The starting design is a nanobody (VHH) modelled against a PadR family transcriptional regulator from Gluconacetobacter.

Target sequence: MDPNLVQFKKGVLELCVLALLSQADSYGYDIASRLADAIDMGEGTIYPLMRRMQKDGMVTTYLVESASGPPRKYYRLTASGRDSLNAQKAAWTDFTRSVAAVLEQHQEKTP

Starting binder: QVQLVESGGGLVQAGGSLTLSCVASGRTDDVDVMGWFRQAPGKEREFVAAIDLISGSTNYADSVKGRFTISRDDAKNTVYLQMNSLKPEETAVYYCAADRGFEEDEDGVAFDYWGQGTQVTVSS

Folding the sequences together gives this model.
């Protein structure tokens, strides 16, 4: 993996989780799997983030009966989490537009 | 490591009540789910109840719903199982279990830490 890409991914990981949960409640394995598939982020990065988001009030959790025994822990956006998603999407849109403009101004010169 | 110590087991008459306690110690910072399992002689261990220590959400096996209540005291790192209207078939060793609550595979919360168990005997 490109080490520069790793740093970019860390900056948007919370936004990605919020976006996933805005579509449906989900559980740890599903979240980790979908982020691994989409942006190649590992479970070891996601768990500390999910715990922080829960403690910050952006998500809540509930336990659901599993067919195979112990329950499954699901995450759900709170009202605060949905507000954060909307704010972060707007901030990301503005940020990426600004970065694109800077990158266009600094195109390599033709020798 | 997390250590779990159960207490409160004993002999009780059918229809009676009992409260089990589980004290967690060690590296409890990352324990987000605790629960109770039981194993009767000659049977497989079965789920009884679980609690998410952050949200307070609970889940119960169908066989105990309405009779058992799981609760916690975060200041004491302790989880309780209040068992009411006990039946003779609930005679078993009851185990406390704990986990981070972040599923590493598809099979649900896989409890990594276990107590040694406490015997509950319900006489008819």
């Amino acid at each position: 993996m490109d080490p520069n890409l790793v740093q970019f991914k860390k900056g948007v990981l919370e936004l990605c989780v919020l976006a996933l949960l805005s579509q449906a409640d989900s559980y740890g394995y599903d979240i980790a799997s979908r982020l691994a598939d989409a942006i190649d982020m590992g479970e070891g990065t996601i768990y500390p983030l999910m715990r922080r988001m829960q403690k910050d009030g952006m998500v809540t959790t509930y336990l659901v009966e599993s067919a195979s025994g112990p329950p499954r822990k699901y995450y759900r956006l709170t009202a605060s989490g949905r507000d954060s998603l909307n704010a972060q999407k707007a901030a990301w849109t503005d940020f990426t537009r600004s970065v694109a403009a800077v990158l266009e101004q600094h195109q390599e010169k033709t020798p | 490591q997390v250590q779990l110590v159960e207490s409160g087991g004993g002999l009780v008459q059918a229809g009676g009540s009992l409260t089990l306690s589980c004290v967690a110690s060690g590296r409890t910072d990352d324990v987000d789910v605790m629960g109770w399992f039981r194993q009767a002689p000659g049977k497989e261990r079965e789920f009884v109840a679980a609690i998410d220590l952050i949200s307070g959400s609970t889940n119960y096996a169908d066989s105990v719903k309405g009779r058992f209540t799981i609760s916690r005291d975060d200041a004491k790192n302790t989880v309780y199982l209040q068992m009411n209207s006990l039946k003779p078939e609930e005679t078993a060793v009851y185990y406390c279990a704990a986990d981070r609550g972040f599923e590493e595979d598809e099979d649900g919360v896989a409890f990594d830490y276990w107590g040694q168990g406490t015997q509950v005997t319900v006489s008819s």

Numbering runs sequentially along each chain, not by an antibody scheme. The binder's CDR1 meets target Y47 and R51, while CDR2 lies along the target strand from T61 to L63. CDR3 reaches from target Y29 and Y47 to P71 and R72, and framework phenylalanines rest on target P70. All structures and outcomes here are computed predictions, and none has been measured.

## Round 1: G108S

G108S, in CDR3, underperforms the starting design in silico. The glycine only grazes target P71 and R72, and the serine variant has no reliable pose. The loop may need glycine's backbone freedom here.

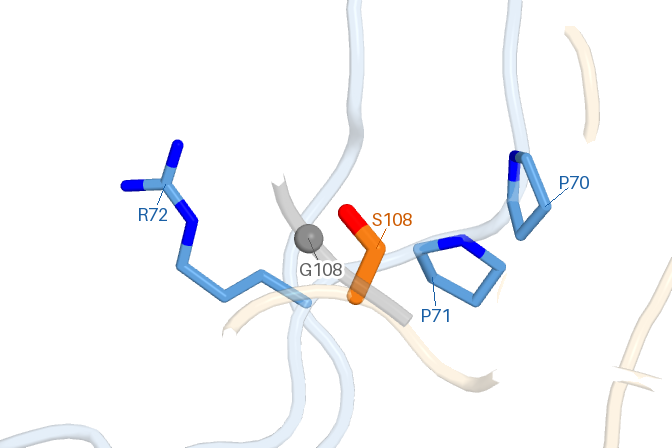
G108S near target P70, P71 and R72, with the old side chain gray, the new one orange and target residues blue. Dashes in these pictures mark polar contacts in a single prediction; the description keeps to bonds found in a majority of the models.

## Round 2: D52E and E106W

With D52E in CDR2 and E106W in CDR3, the modelled interface deteriorates. D52 hydrogen-bonds to target T61, packs against L63 and forms a salt bridge with K73. Binder E106 rests on target Y29 and makes a backbone hydrogen bond to R72. The variant cannot be placed confidently, and either the longer acid or the bulky indole could be responsible.

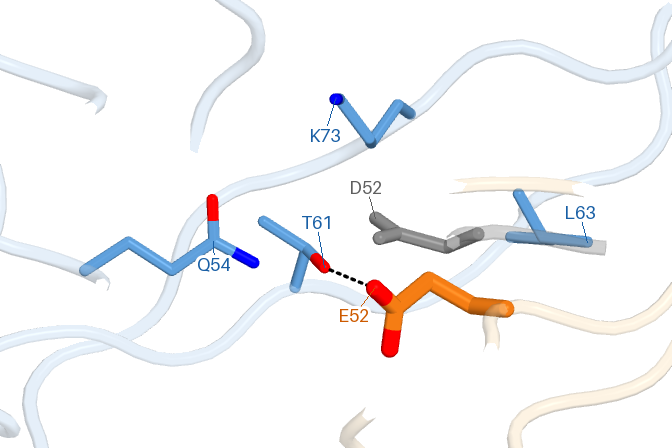
D52E with target Q54, T61, L63 and K73.

## Round 3: N59R

N59R, in CDR2, is inferior by the score. Arginine touches the same target residues as asparagine: L63, E65 and P71. Elsewhere, binder R100 leaves target Y47, and binder F102 leaves target G28 and I46. Although a positive charge looks well matched to E65, the long side chain may shift how the binder sits.

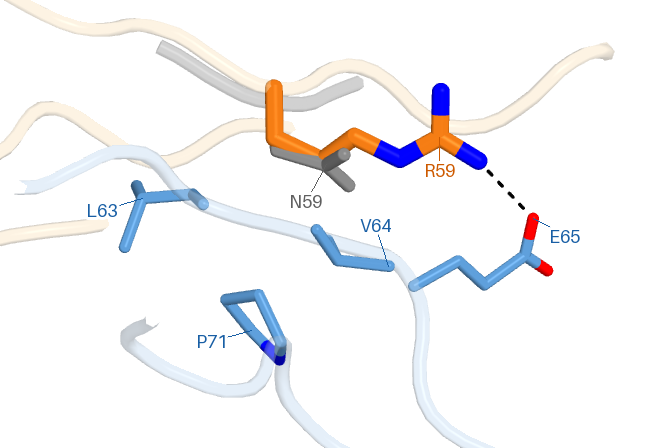
N59R with target L63, V64, E65 and P71.

## Round 4: S57F and T58P

The CDR2 pair S57F and T58P underperforms by a wide margin in silico. S57 lies against target Y62 and hydrogen-bonds to the backbone of L63, which binder T58 merely brushes. No dependable pose emerges. Losing the serine hydroxyl could matter, as could stiffening the backbone with proline.

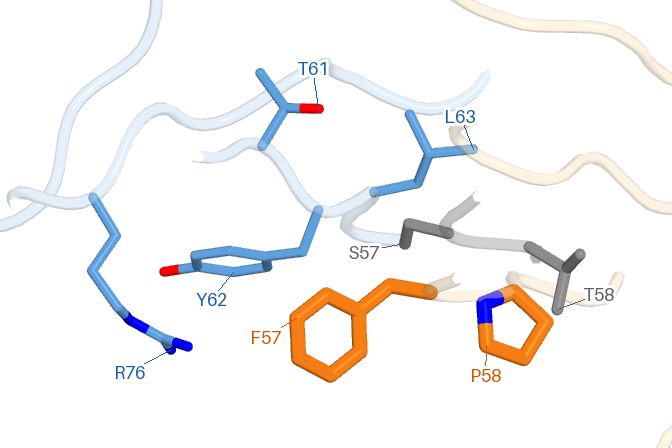
S57F and T58P with target T61, Y62, L63 and R76.

## Round 5: S57E and F111Y

Combining S57E with the CDR3 edit F111Y makes the modelled interface deteriorate sharply, and its pose is uncertain. Glutamate puts a charge where serine bonds to the target backbone, while tyrosine adds a hydroxyl to the ring that covers target P70. Their effects cannot be separated.

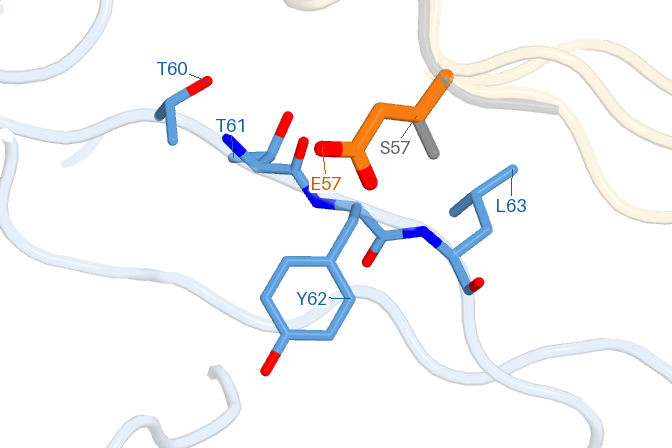
S57E, with the variant laid onto the earlier design's pose, beside target T60, T61, Y62 and L63.

## Round 6: F102E and V109I

F102E and V109I, both in CDR3, together outperform the starting design in silico, and this variant becomes the current lead. F102 packs against target G28, A32, I46, Y47, M50 and Y75, whereas glutamate only skims E43 and Y47. Binder I109 keeps valine's backbone-to-backbone hydrogen bond with target P71, and its packing moves from R72 to P71 and K73.

Nearby, binder E104 gains a hydrogen bond to the backbone of target G28, and binder E103 trades target Y27 for Y47, though it approaches the like-charged E43. The rearranged loop and larger aliphatic side chain may outweigh the lost aromatic packing, but neither edit can be credited alone.

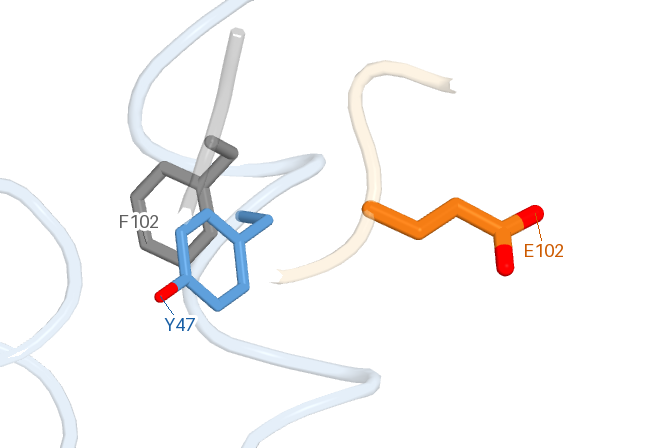
F102E, with the old binder laid onto the new pose, beside target Y47.

## Round 7: I51K and S55L

I51K with S55L, both in CDR2, is far inferior to the current lead by the score. I51 has little contact with target L63, while binder S55 hydrogen-bonds to the backbone of target T61. The variant finds no convincing pose. Leucine lacks serine's hydroxyl, and lysine may disturb a position that usually faces the nanobody's core.

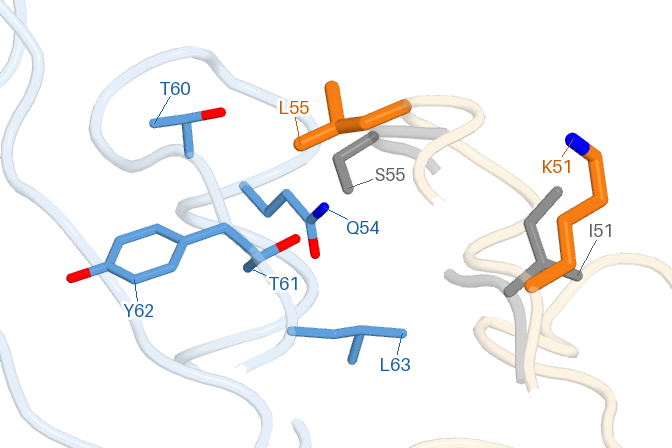
S55L and I51K with target Q54, T60, T61, Y62 and L63.

## Round 8: D107Q

D107Q, in CDR3, leaves the modelled interface about level. Both residues make a backbone hydrogen bond to target S66, suggesting that the charge matters little. Binder E103 loses its packing on target Y47 at no evident cost. The edit is not kept.

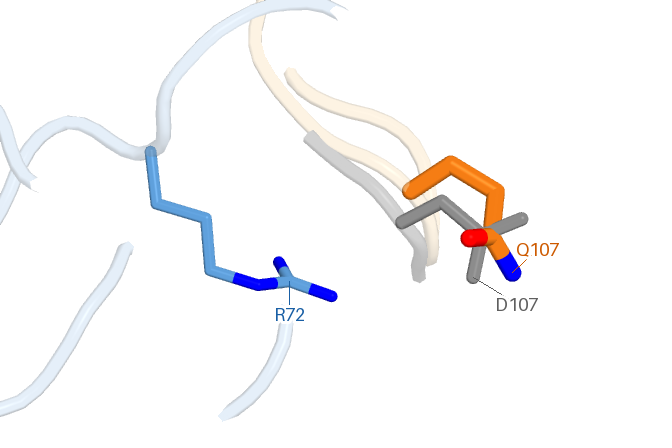
D107Q beside target R72.

## Round 9: S57P and D105W

S57P in CDR2, paired with D105W in CDR3, roughly matches the current lead in silico and is not adopted. Proline gives up serine's contacts with target Y62 and L63 and rests on T61. Tryptophan only skirts target Y27, Y29 and P70, much as aspartate skirts Y29. Binder D52 and S55 gain hydrogen bonds to target Q54, perhaps offsetting losses that include the salt bridge from binder D32 to target K73.

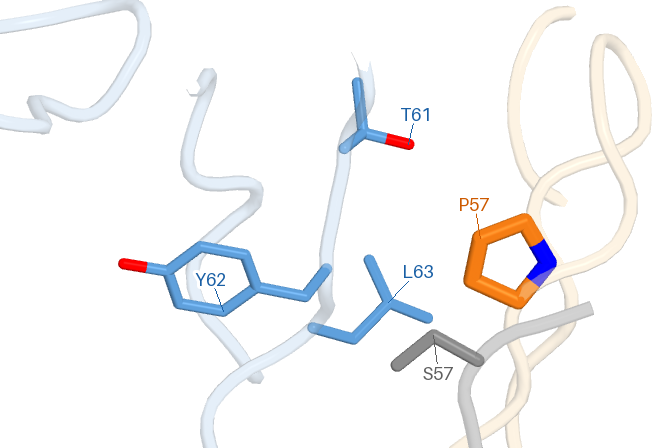
S57P with target T61, Y62 and L63.

## Round 10: N59A

N59A is far superior by the score and is carried into the current lead. Alanine still packs against target L63, E65 and P71. Binder Y60 gains a backbone hydrogen bond to target E65, and binder D62 no longer sits close to that like charge. A small side chain plausibly lets this stretch settle better against the target, which also fits the arginine result.

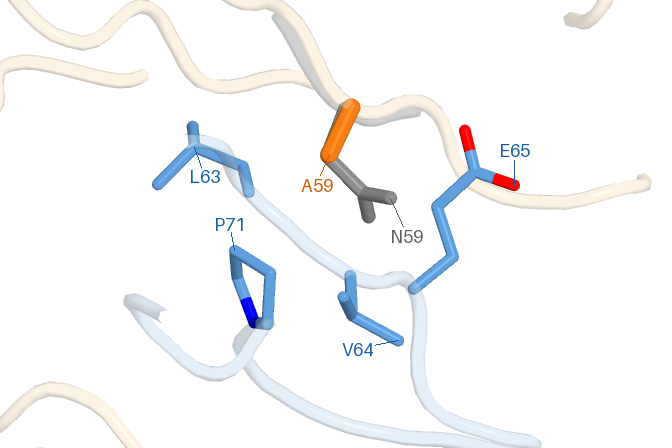
N59A with target L63, V64, E65 and P71.

## Round 11: D30S and D105S

D30S in CDR1 and D105S in CDR3 make little difference in silico, so neither is kept. Serine at position 30 loses the backbone hydrogen bond to target R51, but binder D29 picks one up, apparently compensating. Position 105 remains at the fringe of target Y29.

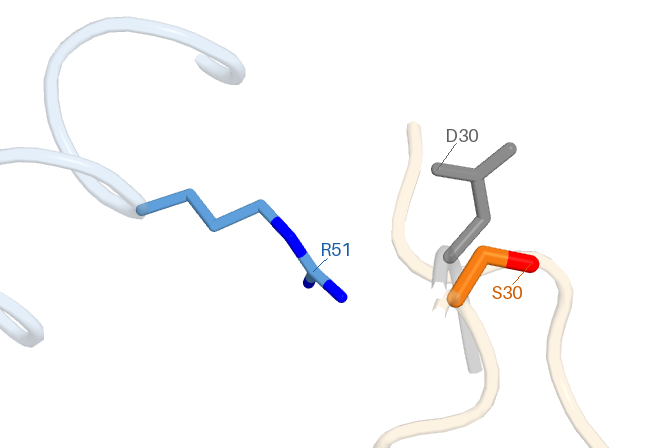
D30S beside target R51.

## Round 12: D105S

Alone, D105S is on a par with the current lead by the score and is set aside. Aspartate and serine both make only glancing contact with target Y29, so this side chain seems to contribute little.

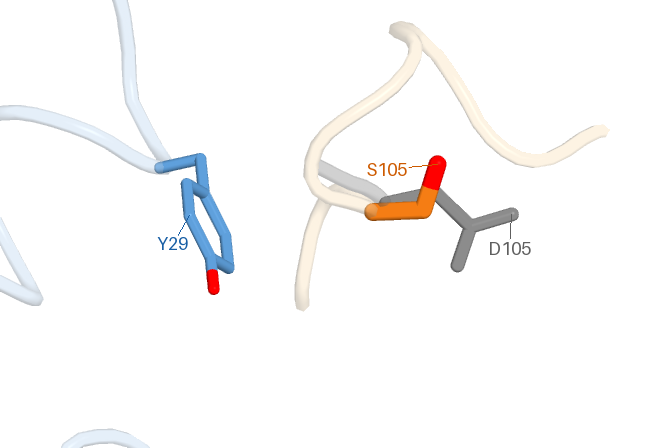
D105S beside target Y29.

## Round 13: D107Q

D107Q, now tried alongside A59, leaves the modelled interface essentially as good as before. Either residue lightly touches target S66, P70 and R72, as expected of a peripheral position. Binder I109 loses its packing on target R72, and the current lead stays.

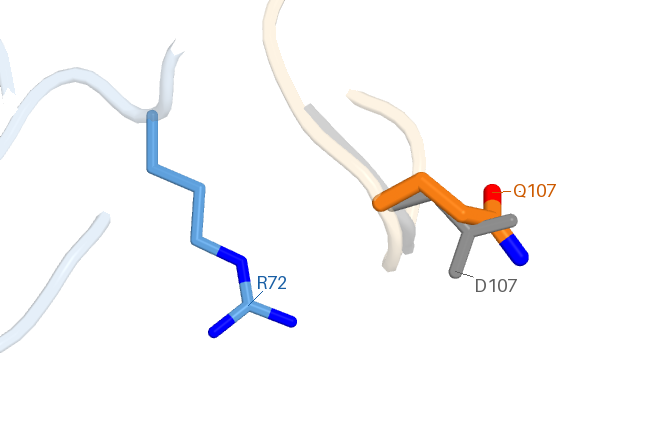
D107Q next to target R72.

## Round 14: D52Y and A59I

The CDR2 edits D52Y and A59I underperform heavily in silico. Tyrosine keeps a hydrogen bond to target T61, adds one to its backbone and spreads across T61 to L63. Isoleucine adds target V64 to alanine's contacts. However, binder D62 again nears target E65, binder D32 loses its salt bridge to target R51, and binder I54 and S55 lose their holds on target Q54 and T61. The added bulk appears to displace its neighbours, which a new salt bridge from binder D99 to target K73 does not make up for.

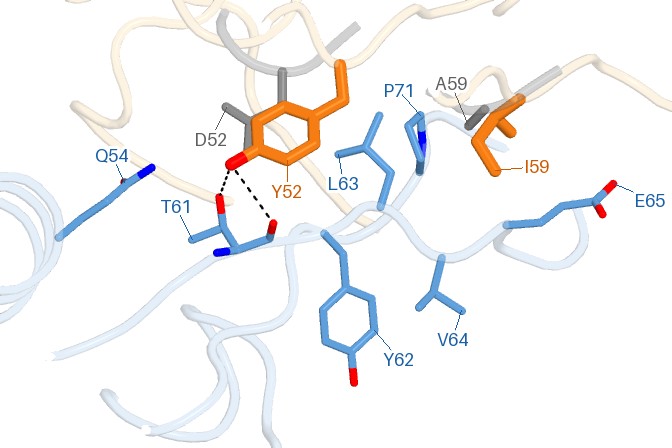
D52Y and A59I with target Q54, T61, Y62, L63, V64, E65 and P71.

## Round 15: V33I

With V33I, in CDR1, the modelled interface holds about steady, and valine is retained. Valine packs against target L63, whereas isoleucine only brushes L63 and K73. Binder G101 also loses a backbone hydrogen bond to target R51. The contacts do not explain why these losses cost so little.

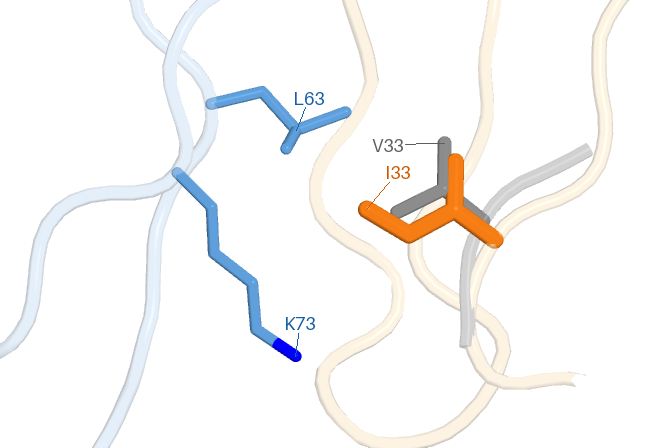
V33I with target L63 and K73.

## Round 16: D32H and F111D

D32H in CDR1 and F111D in CDR3 are together markedly inferior by the score. D32 forms salt bridges with target R51 and K73, which histidine is poorly suited to replace. Binder F111 covers target P70, a nonpolar ring ill matched to aspartate. No trustworthy pose results, and either loss might account for that.

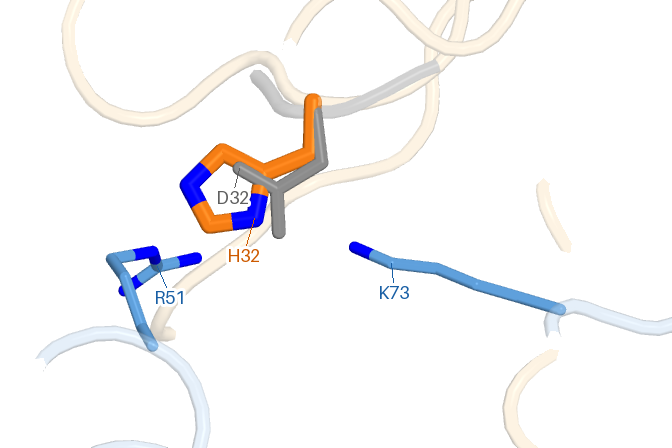
D32H, with the variant laid onto the earlier design's pose, beside target R51 and K73.

## Round 17: A59N and I109V

Restoring two original residues, A59N and I109V, makes the modelled interface deteriorate greatly. Asparagine keeps alanine's contacts, but the bond from binder Y60 to target E65 disappears and binder D62 returns near that charge. Valine retains the backbone bond to target P71 but loses isoleucine's packing on P71, R72 and K73. This mirrors round 10, so position 59 could explain the drop without position 109.

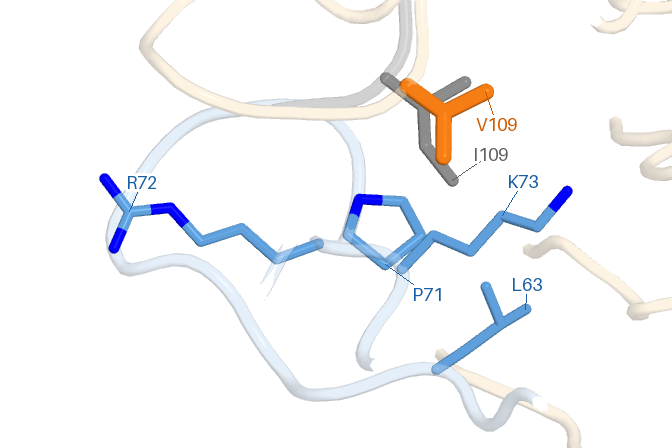
I109V with target L63, P71, R72 and K73.

## What the predictions favor

The best design carries N59A, F102E and V109I. It far outperforms the start in silico, with a moderately confident predicted interface.

Final binder: QVQLVESGGGLVQAGGSLTLSCVASGRTDDVDVMGWFRQAPGKEREFVAAIDLISGSTAYADSVKGRFTISRDDAKNTVYLQMNSLKPEETAVYYCAADRGEEEDEDGIAFDYWGQGTQVTVSS

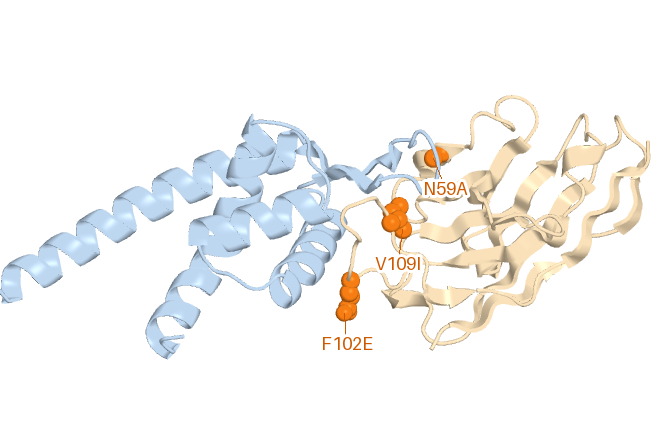
The final complex, with the target pale blue, the binder pale orange and side chains that differ from the start as orange spheres.

The clearest preference is for a small side chain at binder position 59, against target L63, E65 and P71. With alanine there, binder Y60 bonds to target E65 and binder K65 forms a salt bridge with it. Along the target's T61 to L63 strand, the favored design uses short polar residues: D52, S55 and S57.

The target's basic R51 and K73 suit an acid at binder position 32. Target P70 and P71 suit nonpolar cover from binder F47, I109 and F111. Binder E104 and E106 hold the region around target Y29, an aromatic at binder position 102 is not essential, and binder positions 105 and 107 tolerate the changes tried.

The predictions argue against serine in place of binder G108 and against larger residues at position 59. More tentatively, since the evidence comes from paired edits, they disfavor enlarging binder D52 or S55, removing the charge of D32, or making F111 more polar.